Side-chain swaps in a nanobody against a Virgibacillus DUF1811 family protein

Target, the DUF1811 family protein: MAHPYKRYSIEQLQAEEELLREKLQKAEALGQRNYIAVHRRKIEIVRSYMLDASAFRPGDMRELKEDHEHYFKIDEVSGVVAWGHRIHKGNHETSGEREAVLLDLLGEKSK

Starting binder, a 121-residue nanobody (VHH): QVQLVESGGGLVQAGGSLRLSCAASGFTFDIVSMAWYRQAPGKEREWVAAIEVFTGSTRYADSVKGRFTISRDNAKNTVYLQMNSLKPEDTAVYYCNVLELIDRGRVRPYWGQGTQVTVSA

In silico complex, binder last:
Amino acid sequence: MAHPYKRYSIEQLQAEEELLREKLQKAEALGQRNYIAVHRRKIEIVRSYMLDASAFRPGDMRELKEDHEHYFKIDEVSGVVAWGHRIHKGNHETSGEREAVLLDLLGEKSK
Amino acid sequence: QVQLVESGGGLVQAGGSLRLSCAASGFTFDIVSMAWYRQAPGKEREWVAAIEVFTGSTRYADSVKGRFTISRDNAKNTVYLQMNSLKPEDTAVYYCNVLELIDRGRVRPYWGQGTQVTVSA
Repeated sequence: MAHPYKRYSIEQLQAEEELLREKLQKAEALGQRNYIAVHRRKIEIVRSYMLDASAFRPGDMRELKEDHEHYFKIDEVSGVVAWGHRIHKGNHETSGEREAVLLDLLGEKSK
Repeated sequence: QVQLVESGGGLVQAGGSLRLSCAASGFTFDIVSMAWYRQAPGKEREWVAAIEVFTGSTRYADSVKGRFTISRDNAKNTVYLQMNSLKPEDTAVYYCNVLELIDRGRVRPYWGQGTQVTVSA
């Protein structure tokens, strides 16, 4: 059953992240690859809920924390998920398929 | 493997009600969001409502706010759309959408086959 973050305050979200990071550290020490992936995904979700989703707007060009060769151009924000396309920084080519990413993957605005 | 089974569409008079459901199964990873979209003939698919799986928070398009209610049965991975005070402009194919968090912030969308809702004047 999915863990409910309903009505979590910012303090409760921070406490949840801390717990997940402790579990992640233990999984890393034991080399438990599947558990590492699970805890990292949950941390990304928790951190996305700490963000102000209204700060992410259609038309934004955003840095990507895991891809330094592209910007992410947002065309829609739905909860903690942004829809859009990757734009190559060097040649400004737009990626082919529309993508969806968690807000935690997005960095600062470039424009 | 991944299955989205939609039901509850049909023909109804203006002012009437329908309840759509979408049963989701076969996912390997956490589901982040379950949502409803609709597409009327000759128009682009538009977002209608969404529920955030981890918080239970709901959001609605302005055109349906106050009339439609999205809800989720956590135990069954089933999402519902209760549609009240239906209008002819609500006529569309309604699609279930489920977002799976796969890795490093990447999200994989899945779409149902759609269910027809027709609202007669």

The site combined a helical surface of the target, including R41, E44, I45 and Y49, with strands carrying V81, W83, A100, V101 and L102. The starting binder laid CDR2 near target I45 and Y49, ran CDR3 along the strands, and reached target R41 with CDR1. All structures and changes in binding described here were computed, not measured.

Each variant was compared with the reference, meaning the best design up to that point. Numbering is sequential along each chain and follows no antibody scheme. Swaps always refer to the binder.

The first variant, R59Q, replaced a CDR2 arginine that grazed target V77, S78 and G79. With this swap, predicted binding came out weaker than for the reference. The binder could not be placed reliably, and the swap was dropped. Arginine's reach or charge may have mattered, though its faint contacts did not explain the loss.

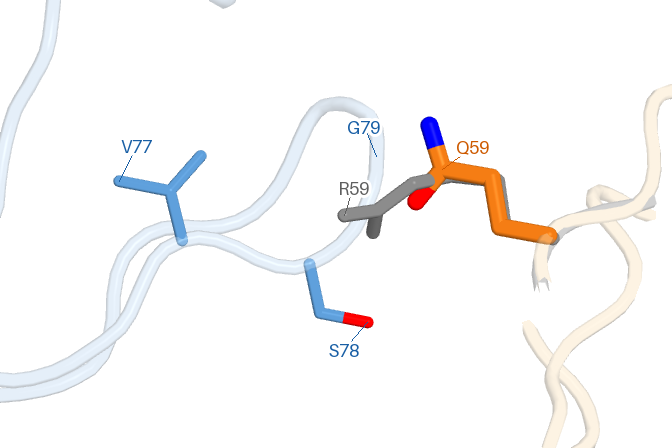
R59Q laid onto the reference pose near target V77, S78 and G79, with the old side chain gray, the new one orange and target residues blue. Throughout, dashed lines are the polar contacts of just the one model drawn; a bond that most other predictions lack is treated as absent in the text.

F29Y and G105A changed a CDR1 ring lying against target R41 and a CDR3 glycine whose backbone hydrogen-bonded to target E44 and the backbone of target L102. The model indicated impaired binding. No dependable complex emerged, and neither swap was kept. Even a methyl group may have crowded the close backbone approach at binder position 105, but the tyrosine could also have contributed.

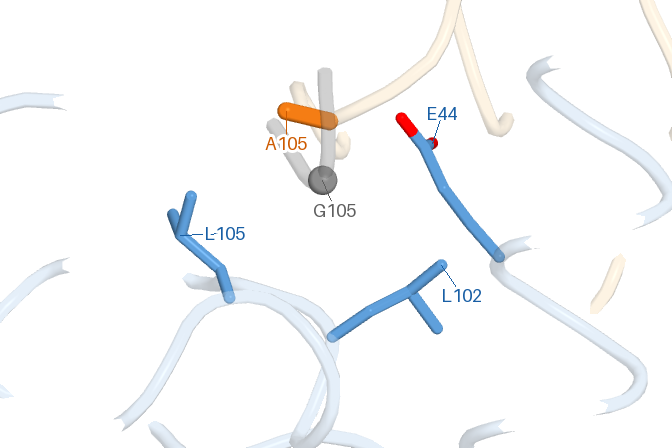
G105A laid onto the reference pose, with target E44, L102 and L105.

F29D and V107S altered the same ring beside target R41 and a CDR3 valine that rested on target A100 and V101, sharing a backbone hydrogen bond with the former. The pair was predicted to be detrimental to binding. The binder's position became uncertain, and the starting design remained the reference. Serine could in principle keep the backbone bond, but probably offered too little nonpolar surface, although its effect was not separated from that of the aspartate.

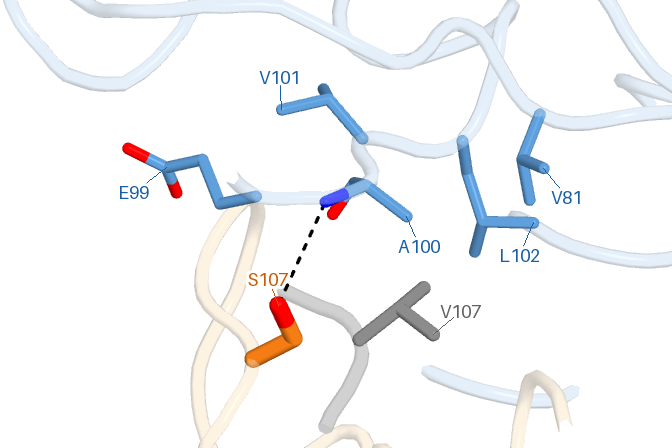
V107S with target V81, A100, V101 and L102.

G56T and L101V replaced a CDR2 glycine that brushed target K6 and a CDR3 leucine lying against target R41, I45 and L102. Carrying both, the binder formed a stronger modelled interaction and became the reference. Binder T56 only skimmed target H3, while binder V101 stayed against target I45 and L102. Elsewhere, binder D30 gained a salt bridge to target K42, and binder R104 met target E66. Both new residues are beta-branched and restrict the backbone, so the gain may have come from how the loops settled.

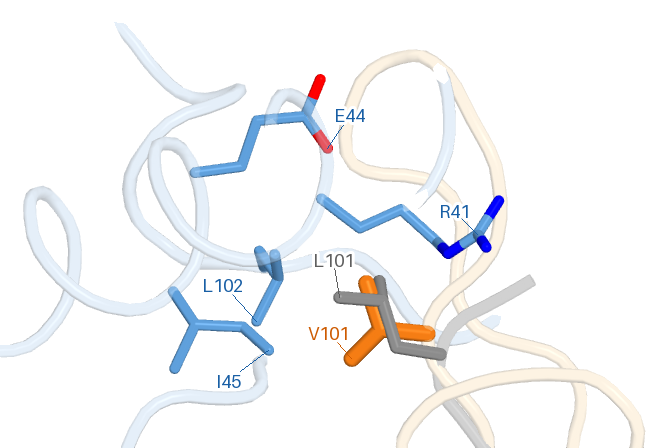
L101V with target R41, E44, I45 and L102.

E52M, D103F and P109F came together. Binder E52 had hydrogen-bonded to target Y49 and touched target G79, binder D103 had formed a salt bridge with target R41, and binder P109 had rested on target W83. The resulting complex was predicted to be far looser than the reference. It had no trustworthy arrangement and was discarded. Replacing both carboxylates with nonpolar groups removed the means of making those polar bonds, a plausible part of the cost.

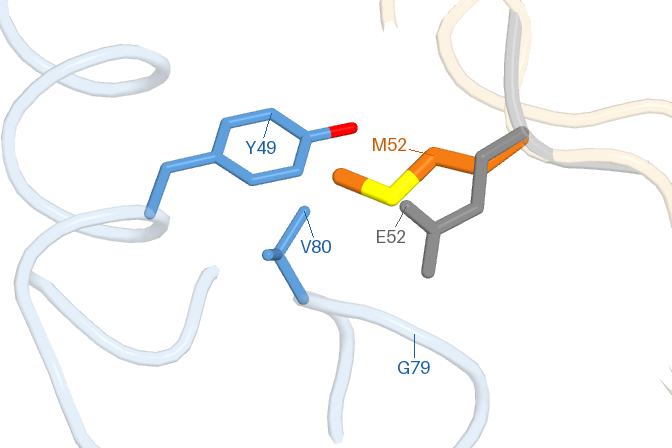
E52M laid onto the reference pose, with target Y49, G79 and V80.

V101I and R106Y changed the CDR3 valine against target I45 and L102 and an arginine that scarcely reached target A100. The change hurt predicted binding badly and was not kept. Without a reliable structure the cause remained unclear, and the old contacts did not account for so large a loss.

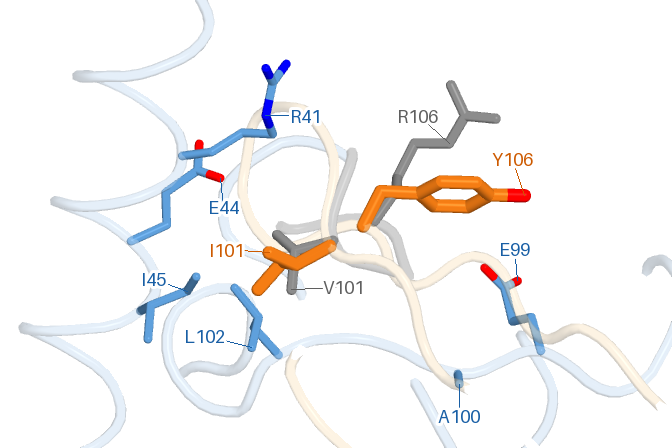
V101I and R106Y laid onto the reference pose, with target R41, I45, A100 and L102.

G105F and P109I replaced the glycine bonded through its backbone to target E44 and L102, and the proline on target W83. With these swaps, computed binding came out much weaker. The binder found no clear placement, and the reference stood. A phenyl ring may have held CDR3 too far away for its backbone bonds, while losing proline may have loosened the loop.

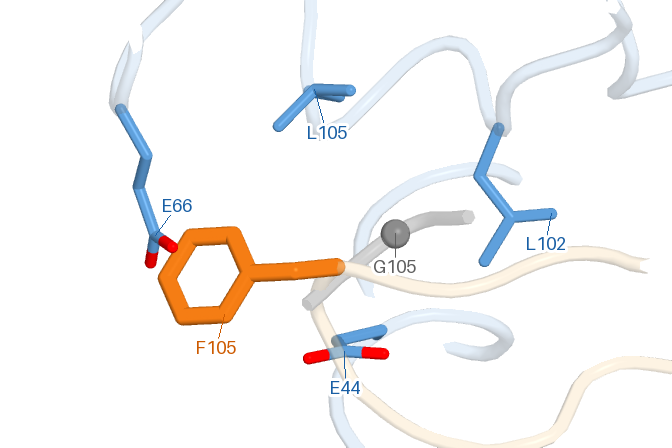
G105F laid onto the reference pose, with target E44, E66, L102 and L105.

G105Y and V107I changed that glycine again, along with the valine now nestled among target V81, A100, V101 and L102. The model reported severely impaired binding. The new contacts could not be established, and both swaps were dropped. Since isoleucine added only one carbon, the ring at binder position 105 seemed the likelier cause, though neither was tested alone.

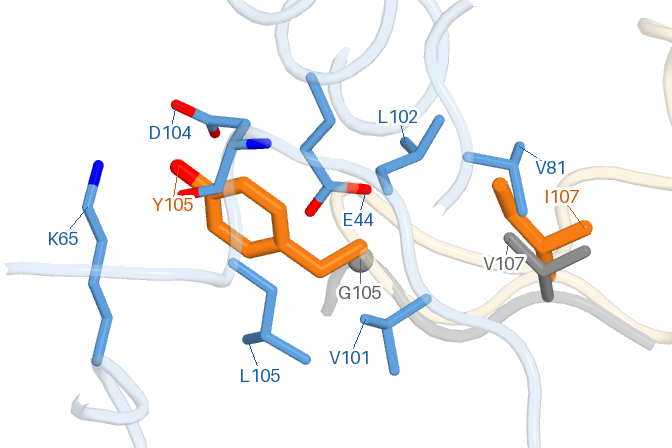
G105Y and V107I laid onto the reference pose, with target E44, V81, V101 and L102.

R59Y, N97Y and I102W introduced aromatic rings in CDR2 and CDR3. Binder R59 had by now hydrogen-bonded to target S78, binder N97 had no steady partner on the target, and binder I102 had grazed target R41 and E44. The set was predicted to be highly detrimental to binding. It gave no credible complex and was set aside. Loss of the arginine's bond, or added bulk that reshaped CDR3, could have been responsible.

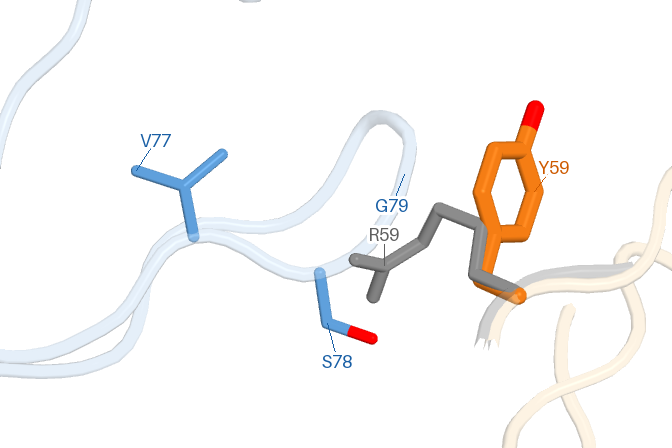
R59Y laid onto the reference pose, with target V77, S78 and G79.

L99W and V107L enlarged the CDR3 leucine on target V81 and W83 and the valine on target V81, A100, V101 and L102. Carrying these, the binder formed a far weaker predicted interaction. Its placement was unresolved, and the pair was not kept. Both positions faced target V81, so the indole, alone or together with the longer leucine, may have overfilled the space.

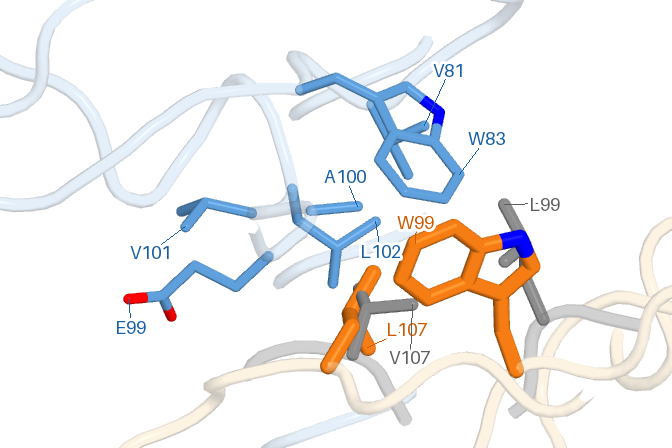
V107L and L99W with target V81, W83, A100, V101 and L102.

F29D, V101L and I102Q changed the ring on target R41, the valine on target I45 and L102, and the isoleucine lightly touching target R41 and E44. The modelled complex was about as tight as the reference, which stayed in place. Binder D29 made a salt bridge with target R41, binder L101 lay against target R41 and L102, and binder Q102 remained peripheral. The charge pair may have offset lost packing. This also cast suspicion on V107S in the earlier F29D variant, although the backgrounds differed.

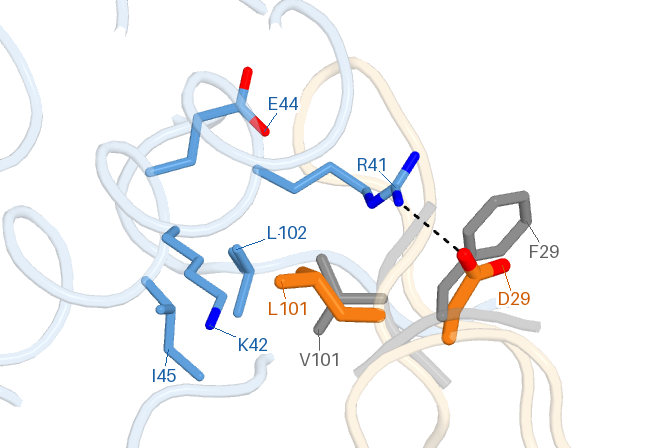
V101L and F29D with target R41, K42, I45 and L102.

F29W, E52D and V101I altered the ring on target R41, the glutamate bonded to target Y49, and the valine on target I45 and L102. The change hurt computed binding and was dropped. Yet binder W29 still met target R41, binder D52 still bonded to target Y49, and binder I101 touched target R41, I45 and L102. Binder D30 even gained a salt bridge to target R41, so the contacts did not explain the result.

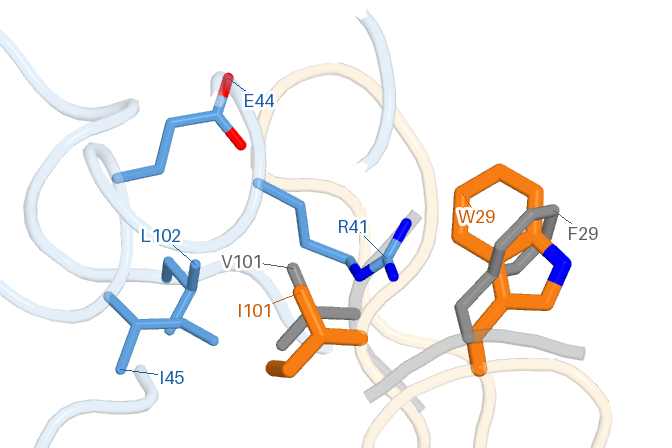
V101I and F29W with target R41, E44, I45 and L102.

T55Q replaced a CDR2 threonine resting on target Y49. With this single swap, predicted binding came out stronger, and the variant became the reference. Binder Q55 kept that contact, lay against target Y8 and hydrogen-bonded to its backbone. Neighbouring binder T56 engaged target Y5 and the backbone of target K6, and binder D30 paired with target R41. The longer amide side chain apparently helped anchor CDR2 to the target's N-terminal loop.

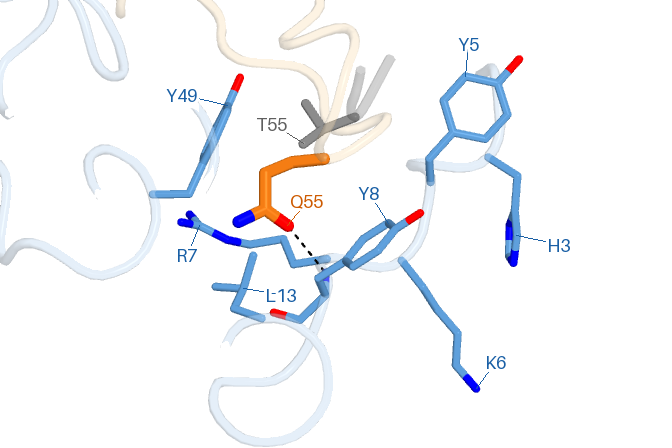
T55Q with target Y5, K6, R7, Y8 and Y49.

E52D and G105L shortened the glutamate bonded to target Y49 and added a side chain to the glycine bonded to target E44 and L102. The model returned greatly impaired binding, and neither swap was kept. The binder sat differently, with its L105 against target E16, L19 and L20 and its D52 lacking a steady partner. Leucine probably did not fit the original arrangement, in line with the other variants that replaced this glycine.

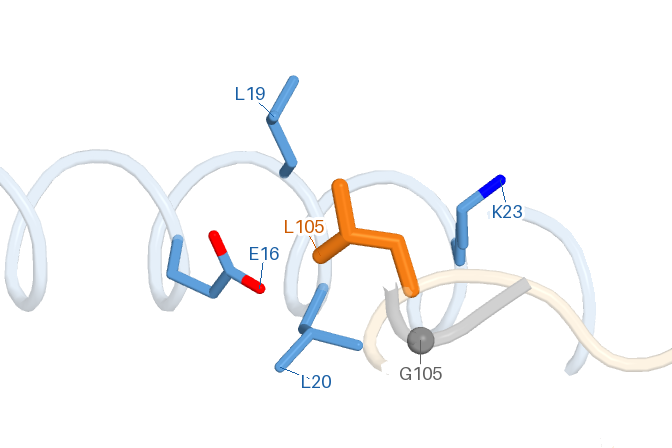
G105L with target E16, L19, L20 and K23, the old binder laid onto the new pose.

E52W, F54I and Q55M changed three CDR2 residues around target Y49. Binder E52 had hydrogen-bonded to it, binder F54 had also covered target Y8, L13, I45 and V46, and binder Q55 had bonded to the backbone of target Y8. The set was predicted to be detrimental to binding and was discarded. Binder W52 lay on target S78 and G79, binder I54 touched target Y49 and made a backbone hydrogen bond to it, and binder M55 met target L13 and Y49. Binder T56 lost its hold on target Y5 and K6. Reduced packing and release of the N-terminal loop were likely reasons.

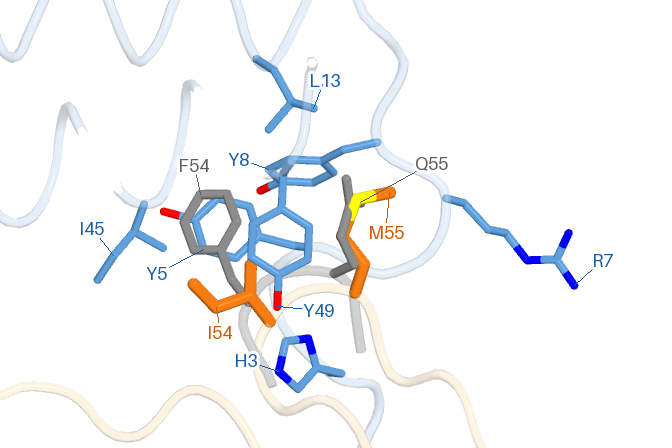
F54I and Q55M with target Y5, Y8, L13, I45 and Y49.

L99F and V101G replaced the leucine on target V81 and W83 and the valine now against target R41, I45 and L102. The complex was computed to be much looser than the reference. No reliable geometry was found, and the pair was dropped. Glycine presumably left a hydrophobic patch uncovered, and the ring at binder position 99 may also have fitted poorly.

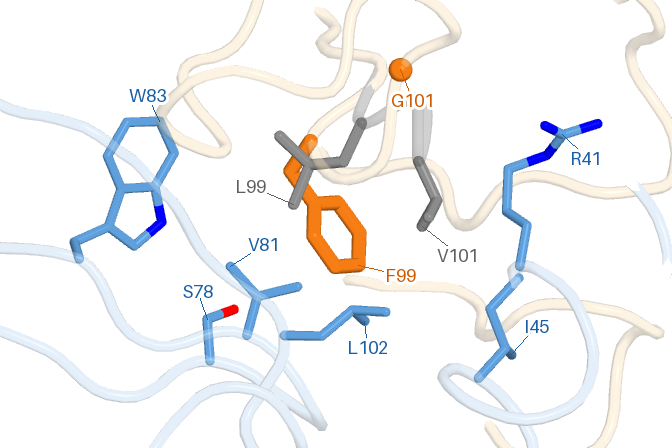
L99F and V101G laid onto the reference pose, with target R41, I45, V81, W83 and L102.

V32L, R104Y and V107L came together. Binder V32 in CDR1 had touched target I45, binder R104 had formed a salt bridge with target E66 while close to the like charge of target R40, and binder V107 had lain on target A100, V101 and L102. The change helped predicted binding, and all three swaps entered the reference. Binder L32 additionally reached target V80 and L102, binder Y104 rested on target E66, and binder L107 added target V81 while keeping its backbone bond. Fuller packing and relief of repulsion may have outweighed the losses, which included binder D30's contacts with target R41 and I45 and binder F54's with target L13. The presence of V107L here suggested that L99W, or the combination, had caused that earlier pair's decline.

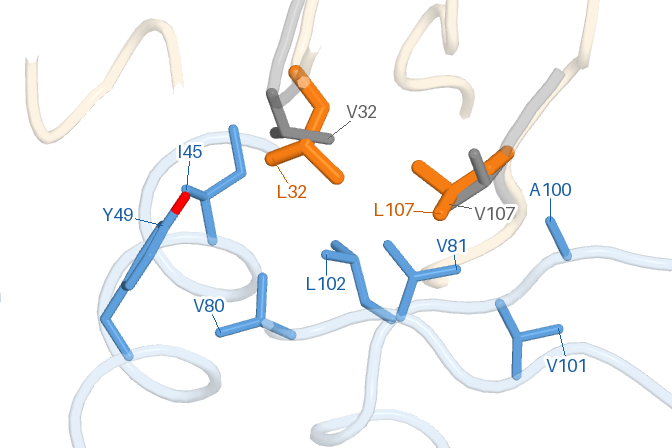
V107L and V32L with target I45, V80, V81, A100, V101 and L102.

F29N and I102L replaced the ring on target R41 and the isoleucine skimming target R41 and E44. With these swaps, modelled binding came out stronger, and both were carried forward. Binder N29 only brushed target R41, binder L102 stayed peripheral, and binder S57 gained contact with target R7. The local contacts offered no clear explanation.

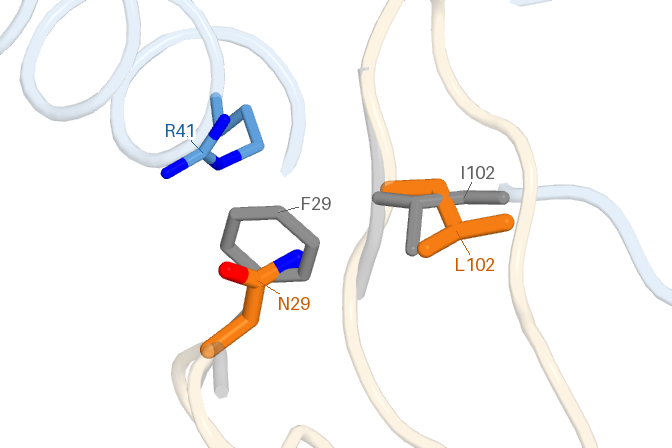
I102L and F29N with target R41.

That variant was the best overall and was predicted to bind far better than the starting design, with a confidently modelled interface. It carried F29N, V32L, T55Q, G56T, L101V, I102L, R104Y and V107L.

Final sequence: QVQLVESGGGLVQAGGSLRLSCAASGFTNDILSMAWYRQAPGKEREWVAAIEVFQTSTRYADSVKGRFTISRDNAKNTVYLQMNSLKPEDTAVYYCNVLEVLDYGRLRPYWGQGTQVTVSA

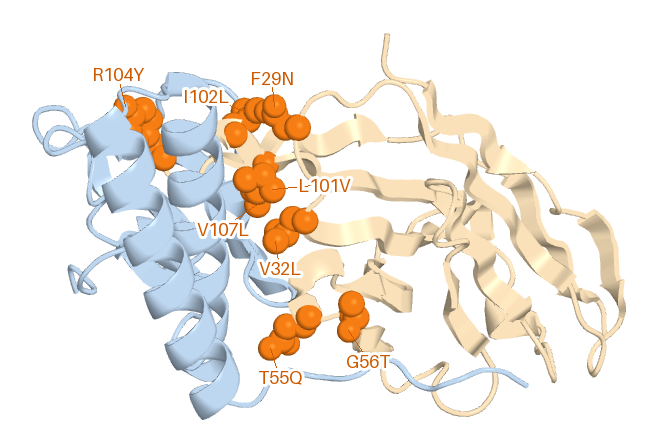
The whole final complex, with the target pale blue, the binder pale orange and side chains that differ from the start as orange spheres.

The predictions favored a CDR3 that bonded backbone to backbone with target A100 and L102, through binder positions 107 and 105, with glycine at 105. Around it they favored medium-sized aliphatic side chains: binder L32, L99, V101 and L107 covered the nonpolar surface formed by target I45, V80, V81, W83 and L102. Binder P109 and framework W111 also lay on target W83, binder D103 paired with target R41, and binder Y104 rested on target E66.

In CDR2, the favored binder had E52 to hydrogen-bond to target Y49, F54 to cover the adjoining helix surface, R59 to reach target S78, and Q55 and T56 to bond to the backbone of the target's N-terminal loop. Only the preferences at binder positions 55 and 59 rested on single swaps, and the others were inferred from contacts and combinations. Binder positions 29 and 102 appeared more permissive. The predictions argued against any side chain at binder position 105, aromatic bulk at 99, shrinking 101 to glycine or 107 to serine, and trading the polar anchors for hydrophobic residues.